Side-chain choices for a minibinder against an AraC effector-binding domain

How does a small protein cover greasy side chains without leaving the polar groups among them stripped of water and unpaired? That problem confronts a 93-residue minibinder at a site on an AraC effector-binding domain-containing protein from Dyadobacter. All structures here are modeled, so every effect on binding is a prediction rather than a measurement.

Target sequence: MQLKTIAPIHVFSFETVTTLRDLSRFVRVVVRQLYKDAIQNDLEITGPVYWVYKGADGNPDTPFTLTIALPVSQTEETITNSDFKLQTLPAFRCMSCIHEGEWSKLGDTYGGIISEILVKEPAMNGENREIYINMDFDHPERNITEVQIGLI

Starting binder: MSKKEDVELLPVFPSKSDDPDNPIIVTIFFAVRKGKKVKVFGSSFGLEGELEDAEEGLEKLVKEIEKELSPEARKKLEKLAKKALKLIRELFS

The two are predicted to dock like this:
């Protein structure tokens, strides 16, 4: 586990306000469309996709912000034929851990990070990020995911 | 005062699942504090899974946590467990 400050990252992104109850509807579909639209608009993809959660508090009806973001090179071009937007994810102080293998065990990685934060750091800031370094639905044992829990 | 034990229900964290029929997993966490030491316990379930499995997972987790608590802290855990159970049931409704 590592305390990190992540530099700002330029992204091509889907952003919405959602709830835990509705979260399943965005899996696989949004990422596929992000890649298609990025290629169609000649964007230079520079890294793995991010899932960014802001304000999820565990209540099924509490709205929170979900951002699904594909890192791209900075550009001044206007995006057409897409509902996705260019933005910059800000600098991000966090406790980070690499999760190797199946996503079904991500809860264990989250628990480990939270335990470290509660011992050593004053507070979580309500944002967490998942970086899907290797995202293979057919061979989940080969996946690599970085989990970042934001700190004040 | 700092040597007293306490238990808290933490925010729920969603994440992806490997199961195409259960694409989102939710994990409910409790933190048990004994002085300066903290232990975090979690129960995970899929949003498209069976309610009964999620309820059983929570019940098993609560029984595990109870073993580490005084009778007074167990009363607080009971209230938090009811809150967690309500959240689970709302997620499946």
């Amino acid at each position: 586990m590592q305390l990190k400050t992540i530099a700002p990252i330029h992204v091509f992104s889907f952003e919405t306000v959602t709830t835990l109850r509705d979260l399943s509807r965005f899996v696989r579909v949004v990422v596929r469309q992000l890649y298609k639209d990025a290629i169609q608009n000649d964007l230079e993809i520079t890294g793995p996709v991010y899932w960014v959660y802001k304000g999820a508090d565990g209540n099924p009806d509490t709205p929170f912000t979900l951002t699904i973001a594909l890192p791209v090179s900075q550009t001044e071009e206007t995006i057409t034929n897409s509902d996705f937007k260019l933005q910059t994810l800000p600098a991000f102080r966090c406790m980070s851990c690499i999760h190797e293998g199946e996503w079904s065990k991500l809860g264990d990685t989250y628990g480990g990070i939270i335990s470290e934060i509660l011992v050593k750091e004053p507070a979580m800031n309500g944002e967490n990020r998942e970086i899907y370094i290797n995202m293979d639905f057919d061979h989940p044992e080969r996946n690599i995911t970085e989990v970042q829990i934001g700190l004040i | 005062m700092s040597k007293k034990e306490d238990v808290e229900l933490l925010p729920v964290f969603p994440s992806k699942s490997d199961d195409p029929d259960n694409p989102i997993i939710v994990t409910i966490f409790f933190a048990v504090r004994k002085g300066k030491k903290v232990k975090v316990f979690g129960s995970s379930f899929g949003l498209e899974g069976e309610l009964e499995d999620a309820e059983e997972g929570l019940e098993k987790l609560v029984k595990e946590i109870e073993k580490e608590l005084s009778p007074e802290a167990r009363k607080k855990l009971e209230k938090l467990a009811k809150k967690a159970l309500k959240l689970i049931r709302e997620l499946f409704s």

Every replacement is in the binder. Each mutant is built from and compared with the template, the best design so far, beginning with the starting binder.

Problem: What follows from changing loop residue Asp18 to Leu and strand residue Val40 to Met?

Solution: The mutant ranks far worse. Asp18 hydrogen-bonds to target Ser104 and the Trp103 backbone, whereas Leu18 rests against target Val27, Trp103, Tyr132 and Phe137. Met40 keeps target Ile114 and Ser115 but loses Gly111. Neither replacement can be blamed alone.

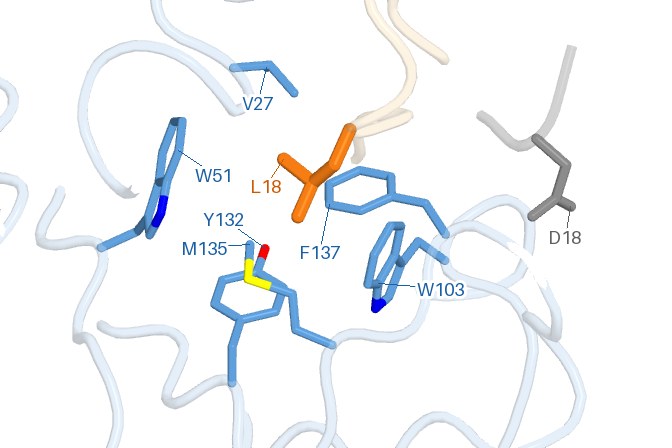
Asp18 to Leu, with the old side chain overlaid in gray, the new in orange, and target residues including Trp103 and Tyr132 in blue. Only one of the repeated predictions is pictured each time, with dashes for its possible hydrogen bonds; the description keeps to bonds found in a majority of the models.

Problem: How does Phe29 to Val, in the third strand, fare?

Solution: It is predicted to impair binding severely. Phe29 lies across a target helix at Gly107, Tyr110, Gly111 and Ile114, and with valine the binder cannot be placed reliably. The glycines probably leave a shallow hollow that a broad ring fills and valine cannot.

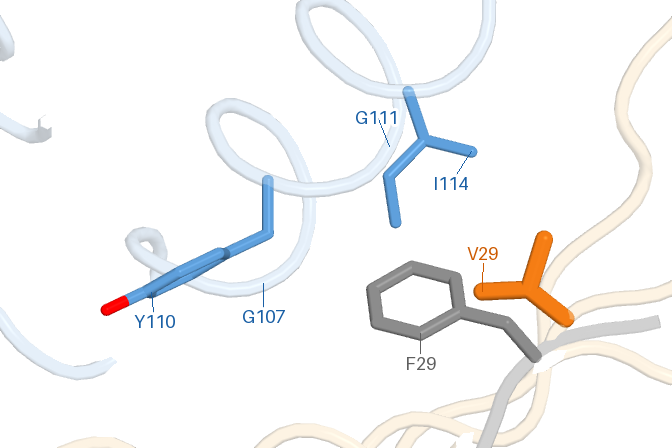
Phe29 to Val, beside target Gly107, Tyr110, Gly111 and Ile114.

Problem: What does changing loop residue Ser17 to Ile do?

Solution: This mutant underperforms in silico. Isoleucine presses on target Trp103, which serine only grazes, but binder Asp18 loses its hydrogen bond to that residue's backbone and its contact with target Glu102. The branched side chain may displace the loop.

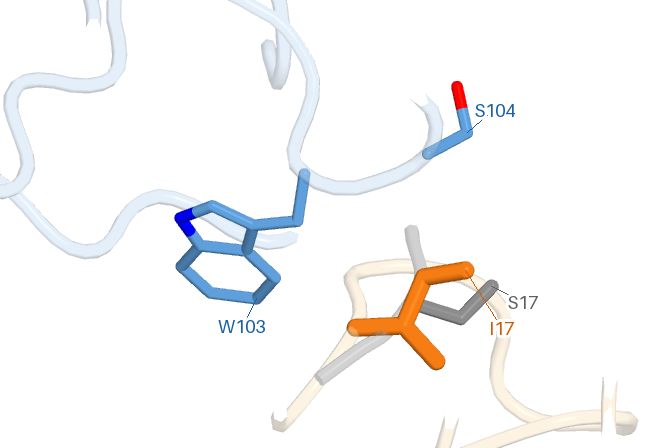
Ser17 to Ile, near target Trp103 and Ser104.

Problem: Where does Asp18 to Phe rank?

Solution: About level with the template, which is retained. The aspartate's hydrogen bonds disappear, while the ring meets target Val27, Trp51, Trp103, Tyr132, Met135 and Phe137. Nonpolar burial apparently offsets the lost polar interactions.

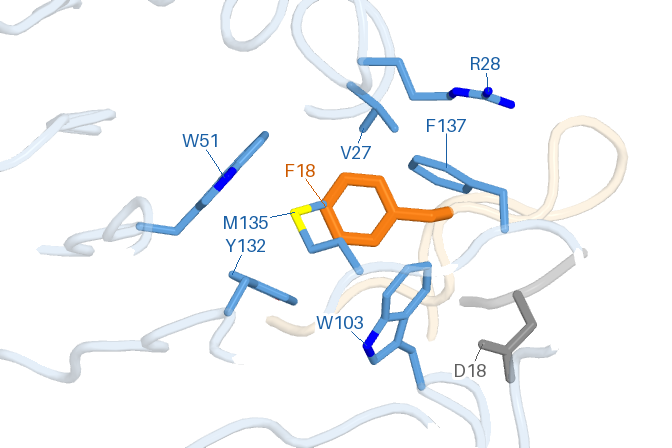
Asp18 to Phe, overlaid near target Trp51, Trp103, Tyr132 and Phe137.

Problem: What if Asp18 to Phe comes with Ile24 to Pro in the third strand?

Solution: The pair ranks far worse, and no dependable bound arrangement emerges. In the template, Ile24 touches target Leu23, Ser24 and Val27. Since Phe18 alone is neutral, proline is the likely cause, perhaps because its constrained backbone and missing amide hydrogen disturb the strand.

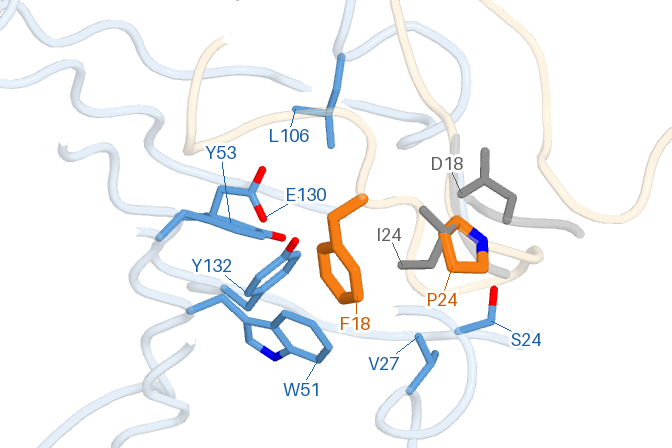
Asp18 to Phe and Ile24 to Pro, overlaid near target Ser24, Val27 and Trp51.

Problem: How does the second strand respond to Pro14 to Trp?

Solution: The replacement is expected to reduce affinity. Tryptophan keeps proline's target partners Leu20, Leu23 and Tyr53 and adds Ala56 and Phe64. However, binder Phe13 loses target Asn128 and binder Asp18 loses a hydrogen bond to target Ser104, suggesting that the bulk shifts the wider interface.

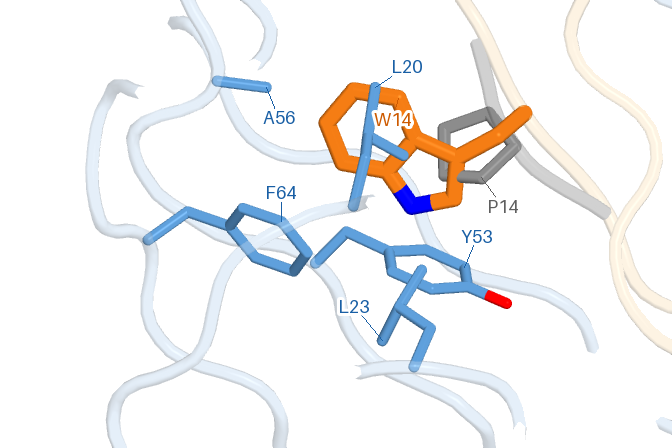
Pro14 to Trp, among target Leu20, Leu23, Tyr53, Ala56 and Phe64.

Problem: What comes of Leu87 to Ile with Glu90 to Asp, both in the second helix?

Solution: This mutant ranks better and becomes the template. Position 87 still touches target Pro60, and the backbone at position 90 still hydrogen-bonds to target Arg21. These unchanged contacts do not explain the gain or show which conservative replacement matters.

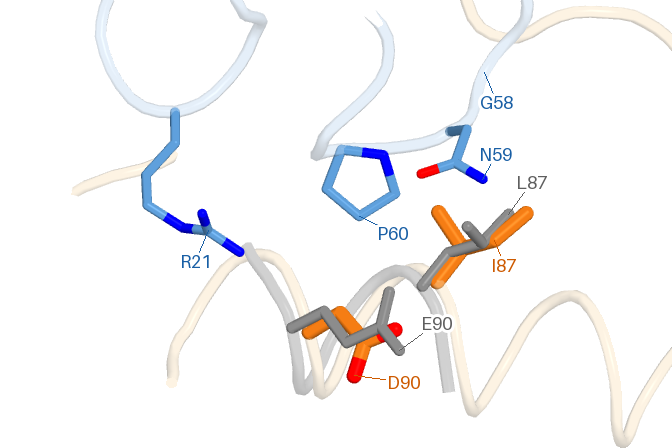
Leu87 to Ile and Glu90 to Asp, near target Arg21 and Pro60.

Problem: How do the strand replacements Pro14 to Ala and Ile24 to Val fare together?

Solution: They underperform badly in silico. Ala14 only brushes target Leu20, Leu23 and Tyr53, and Val24 no longer reaches target Val27. Binder Asp18 also stops hydrogen-bonding to target Ser104. The smaller side chains plausibly loosen the fit, though their separate effects are unknown.

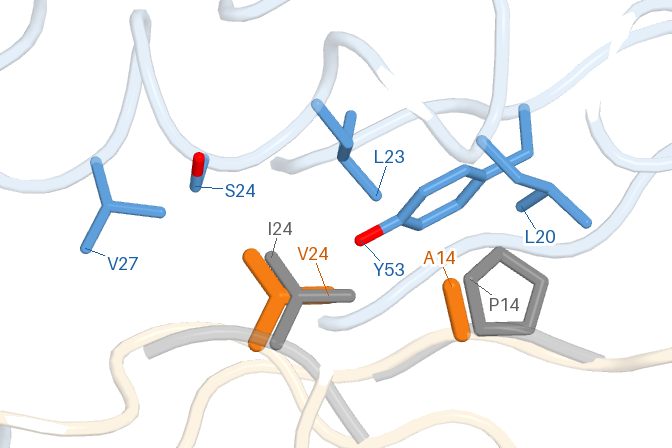
Pro14 to Ala and Ile24 to Val, facing target Leu20, Leu23, Val27 and Tyr53.

Problem: What about Arg33 to Val in the third strand, with Val40 to Ser in the fourth?

Solution: A large loss of affinity is expected, and the binder's placement becomes uncertain. Arg33 merely skims target Leu118, while Val40 sits against target Ile114 and Ser115. Losing that nonpolar side chain at position 40 may matter more, but neither replacement is tested alone.

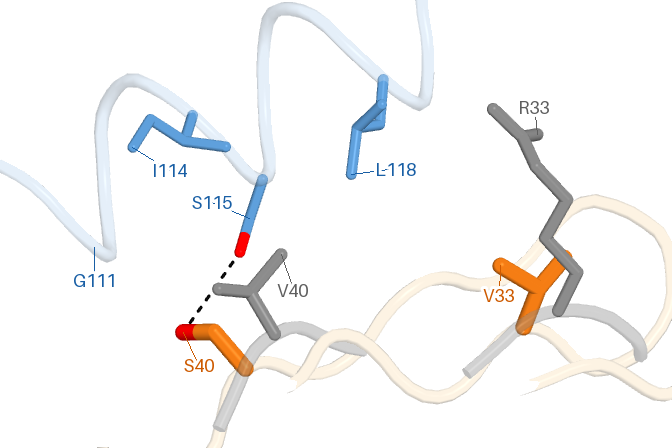
Arg33 to Val and Val40 to Ser, along target Ile114, Ser115 and Leu118.

Problem: What is the effect of Phe13 to Asn in the second strand?

Solution: It ranks far worse. Phenylalanine contacts target Tyr110, Ile114 and Asn128. Asparagine keeps Tyr110 and hydrogen-bonds to Asn128 but gives up Ile114. The new bond, which competes with water, seems a poor exchange for burying a ring.

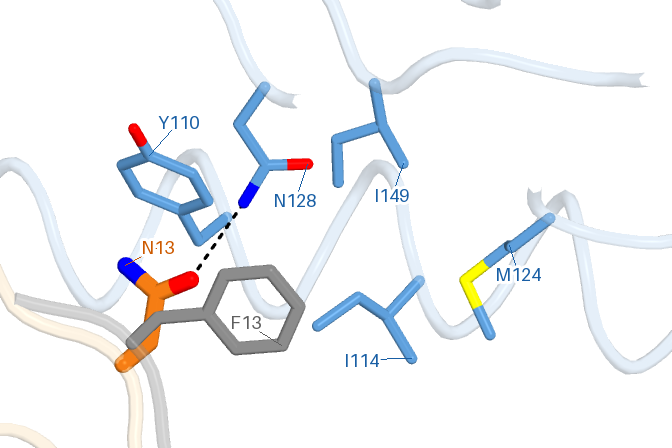
Phe13 to Asn, beside target Tyr110, Ile114 and Asn128.

Problem: On the same strand, how does Ser15 to Leu compare?

Solution: It is predicted to impair binding greatly. Leucine retains serine's contact with target Leu106 and adds Tyr110, while binder Leu91 loses target Leu20. Crowding is possible, but the contacts do not account for so large a drop.

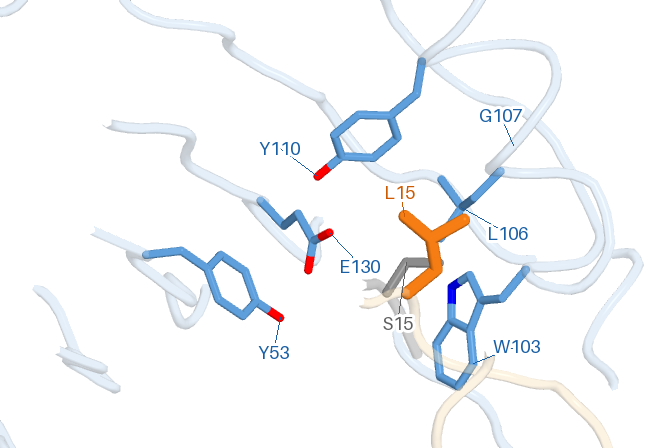
Ser15 to Leu, near target Leu106, Tyr110 and Glu130.

Problem: One position along, what does Lys16 to Leu do?

Solution: It is predicted to improve binding and is carried into the template. Leucine keeps lysine's contacts with target Trp51, Trp103 and Tyr132 and adds Val27. It probably fits this aromatic pocket without the cost of pulling a charged group out of water.

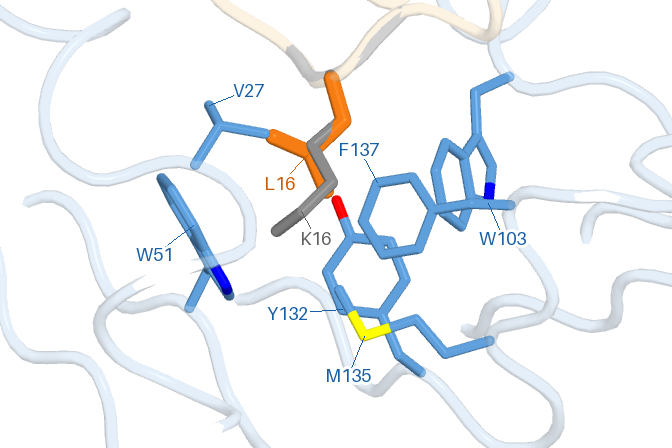
Lys16 to Leu, among target Val27, Trp51, Trp103 and Tyr132.

Problem: Where does Ile24 to Phe leave the design?

Solution: Ranked far worse. The ring keeps target Leu23, Ser24 and Val27 and reaches Trp51, but binder Leu16 loses target Val27, and binder Asp18 loses a hydrogen bond to target Ser104. Phenylalanine may intrude on space that its neighbors need.

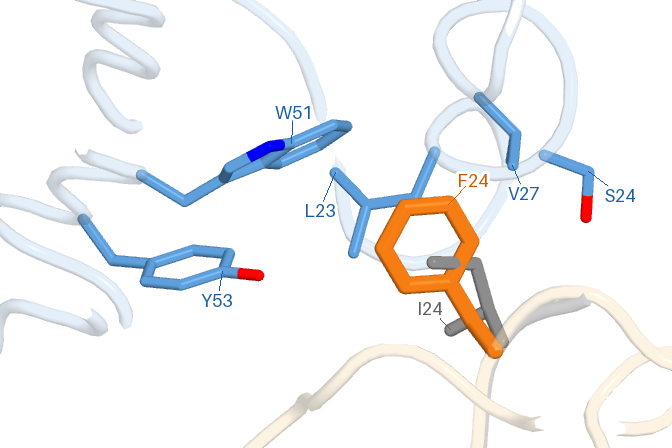
Ile24 to Phe, against target Leu23, Ser24, Val27 and Trp51.

Problem: What results from Leu16 to Phe plus Asp18 to Gln?

Solution: The mutant underperforms heavily in silico. Phe16 touches target Leu23 and Trp51, giving up Val27, Trp103 and Tyr132. Gln18 trades the aspartate's hydrogen bonds for a place among the target's aromatic rings, bonding to Tyr132. Either replacement could drive this rearrangement.

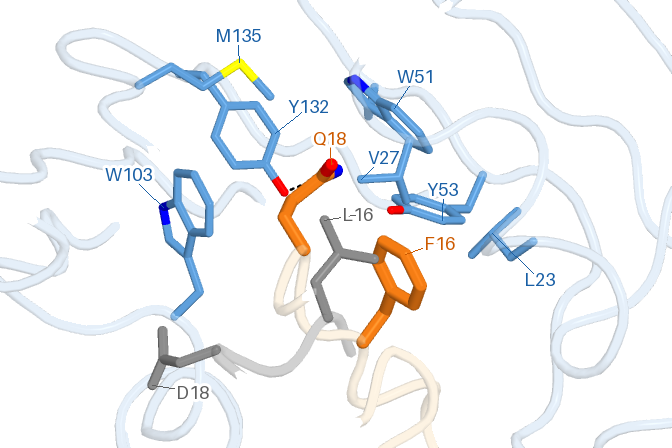
Leu16 to Phe and Asp18 to Gln, overlaid near target Trp51, Trp103 and Tyr132.

Problem: How does Leu16 to Tyr fare alongside Arg33 to Glu?

Solution: Together they are expected to reduce affinity sharply. Tyr16 gains target Met135 and Phe137 but loses Val27, and binder Asp18 loses a hydrogen bond to target Ser104. Glu33 has no lasting partner on the target. The ring may be too bulky, although the charge reversal could also contribute.

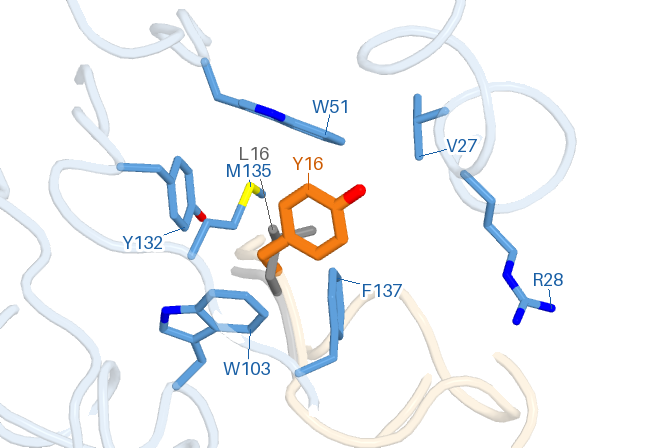
Leu16 to Tyr, among target Trp51, Trp103, Tyr132, Met135 and Phe137.

Problem: What happens with Pro11 to Asn, in a loop, and Arg33 to Lys?

Solution: Predicted binding is essentially unchanged, so the template stays. Asn11 settles against target Asp57, which proline scarcely meets, and Lys33 lacks arginine's glancing contact with target Leu118. Both positions appear peripheral.

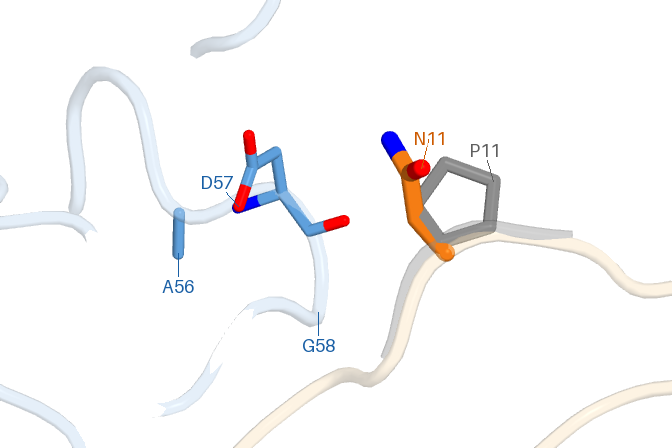
Pro11 to Asn, near target Ala56, Asp57 and Gly58.

The best design carries Lys16 to Leu, Leu87 to Ile and Glu90 to Asp. It ranks far better than the starting binder, and its interface is modeled with confidence.

Final binder: MSKKEDVELLPVFPSLSDDPDNPIIVTIFFAVRKGKKVKVFGSSFGLEGELEDAEEGLEKLVKEIEKELSPEARKKLEKLAKKALKIIRDLFS

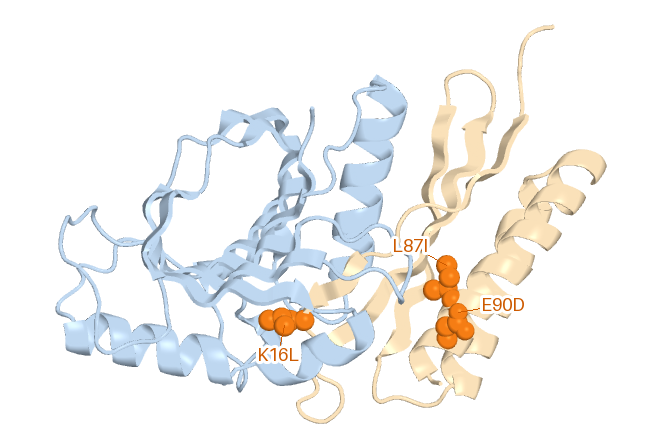
The final complex, with the target pale blue, the binder pale orange and side chains that differ from the start as orange spheres.

The predictions favor aromatic rings at binder positions 13 and 29, against target Tyr110 and Ile114, and leucine at position 16, among target Val27, Trp51, Trp103 and Tyr132. Binder Pro14 and Ile24 suit the surface around target Leu23 better than the larger or smaller alternatives tried, some only in pairs. Position 18 accepts either aspartate, hydrogen-bonding to target Trp103 and Ser104, or phenylalanine, covering the nearby rings. Binder Val40 is best retained against target Ile114, and binder Ile87 and Asp90 are favored as a pair, even though Asp90 lies near the like charge of target Asp61.

The predictions disfavor trading Phe13 or Phe29 for a small side chain, putting bulky aliphatic groups in place of Ser15 or Ser17, and introducing proline at position 24. Rings at position 16 also look unpromising, though they appear only alongside other replacements. On this target, a larger side chain often reaches more residues while predicted binding falls, so size matched to the available space appears to count for more than added contact.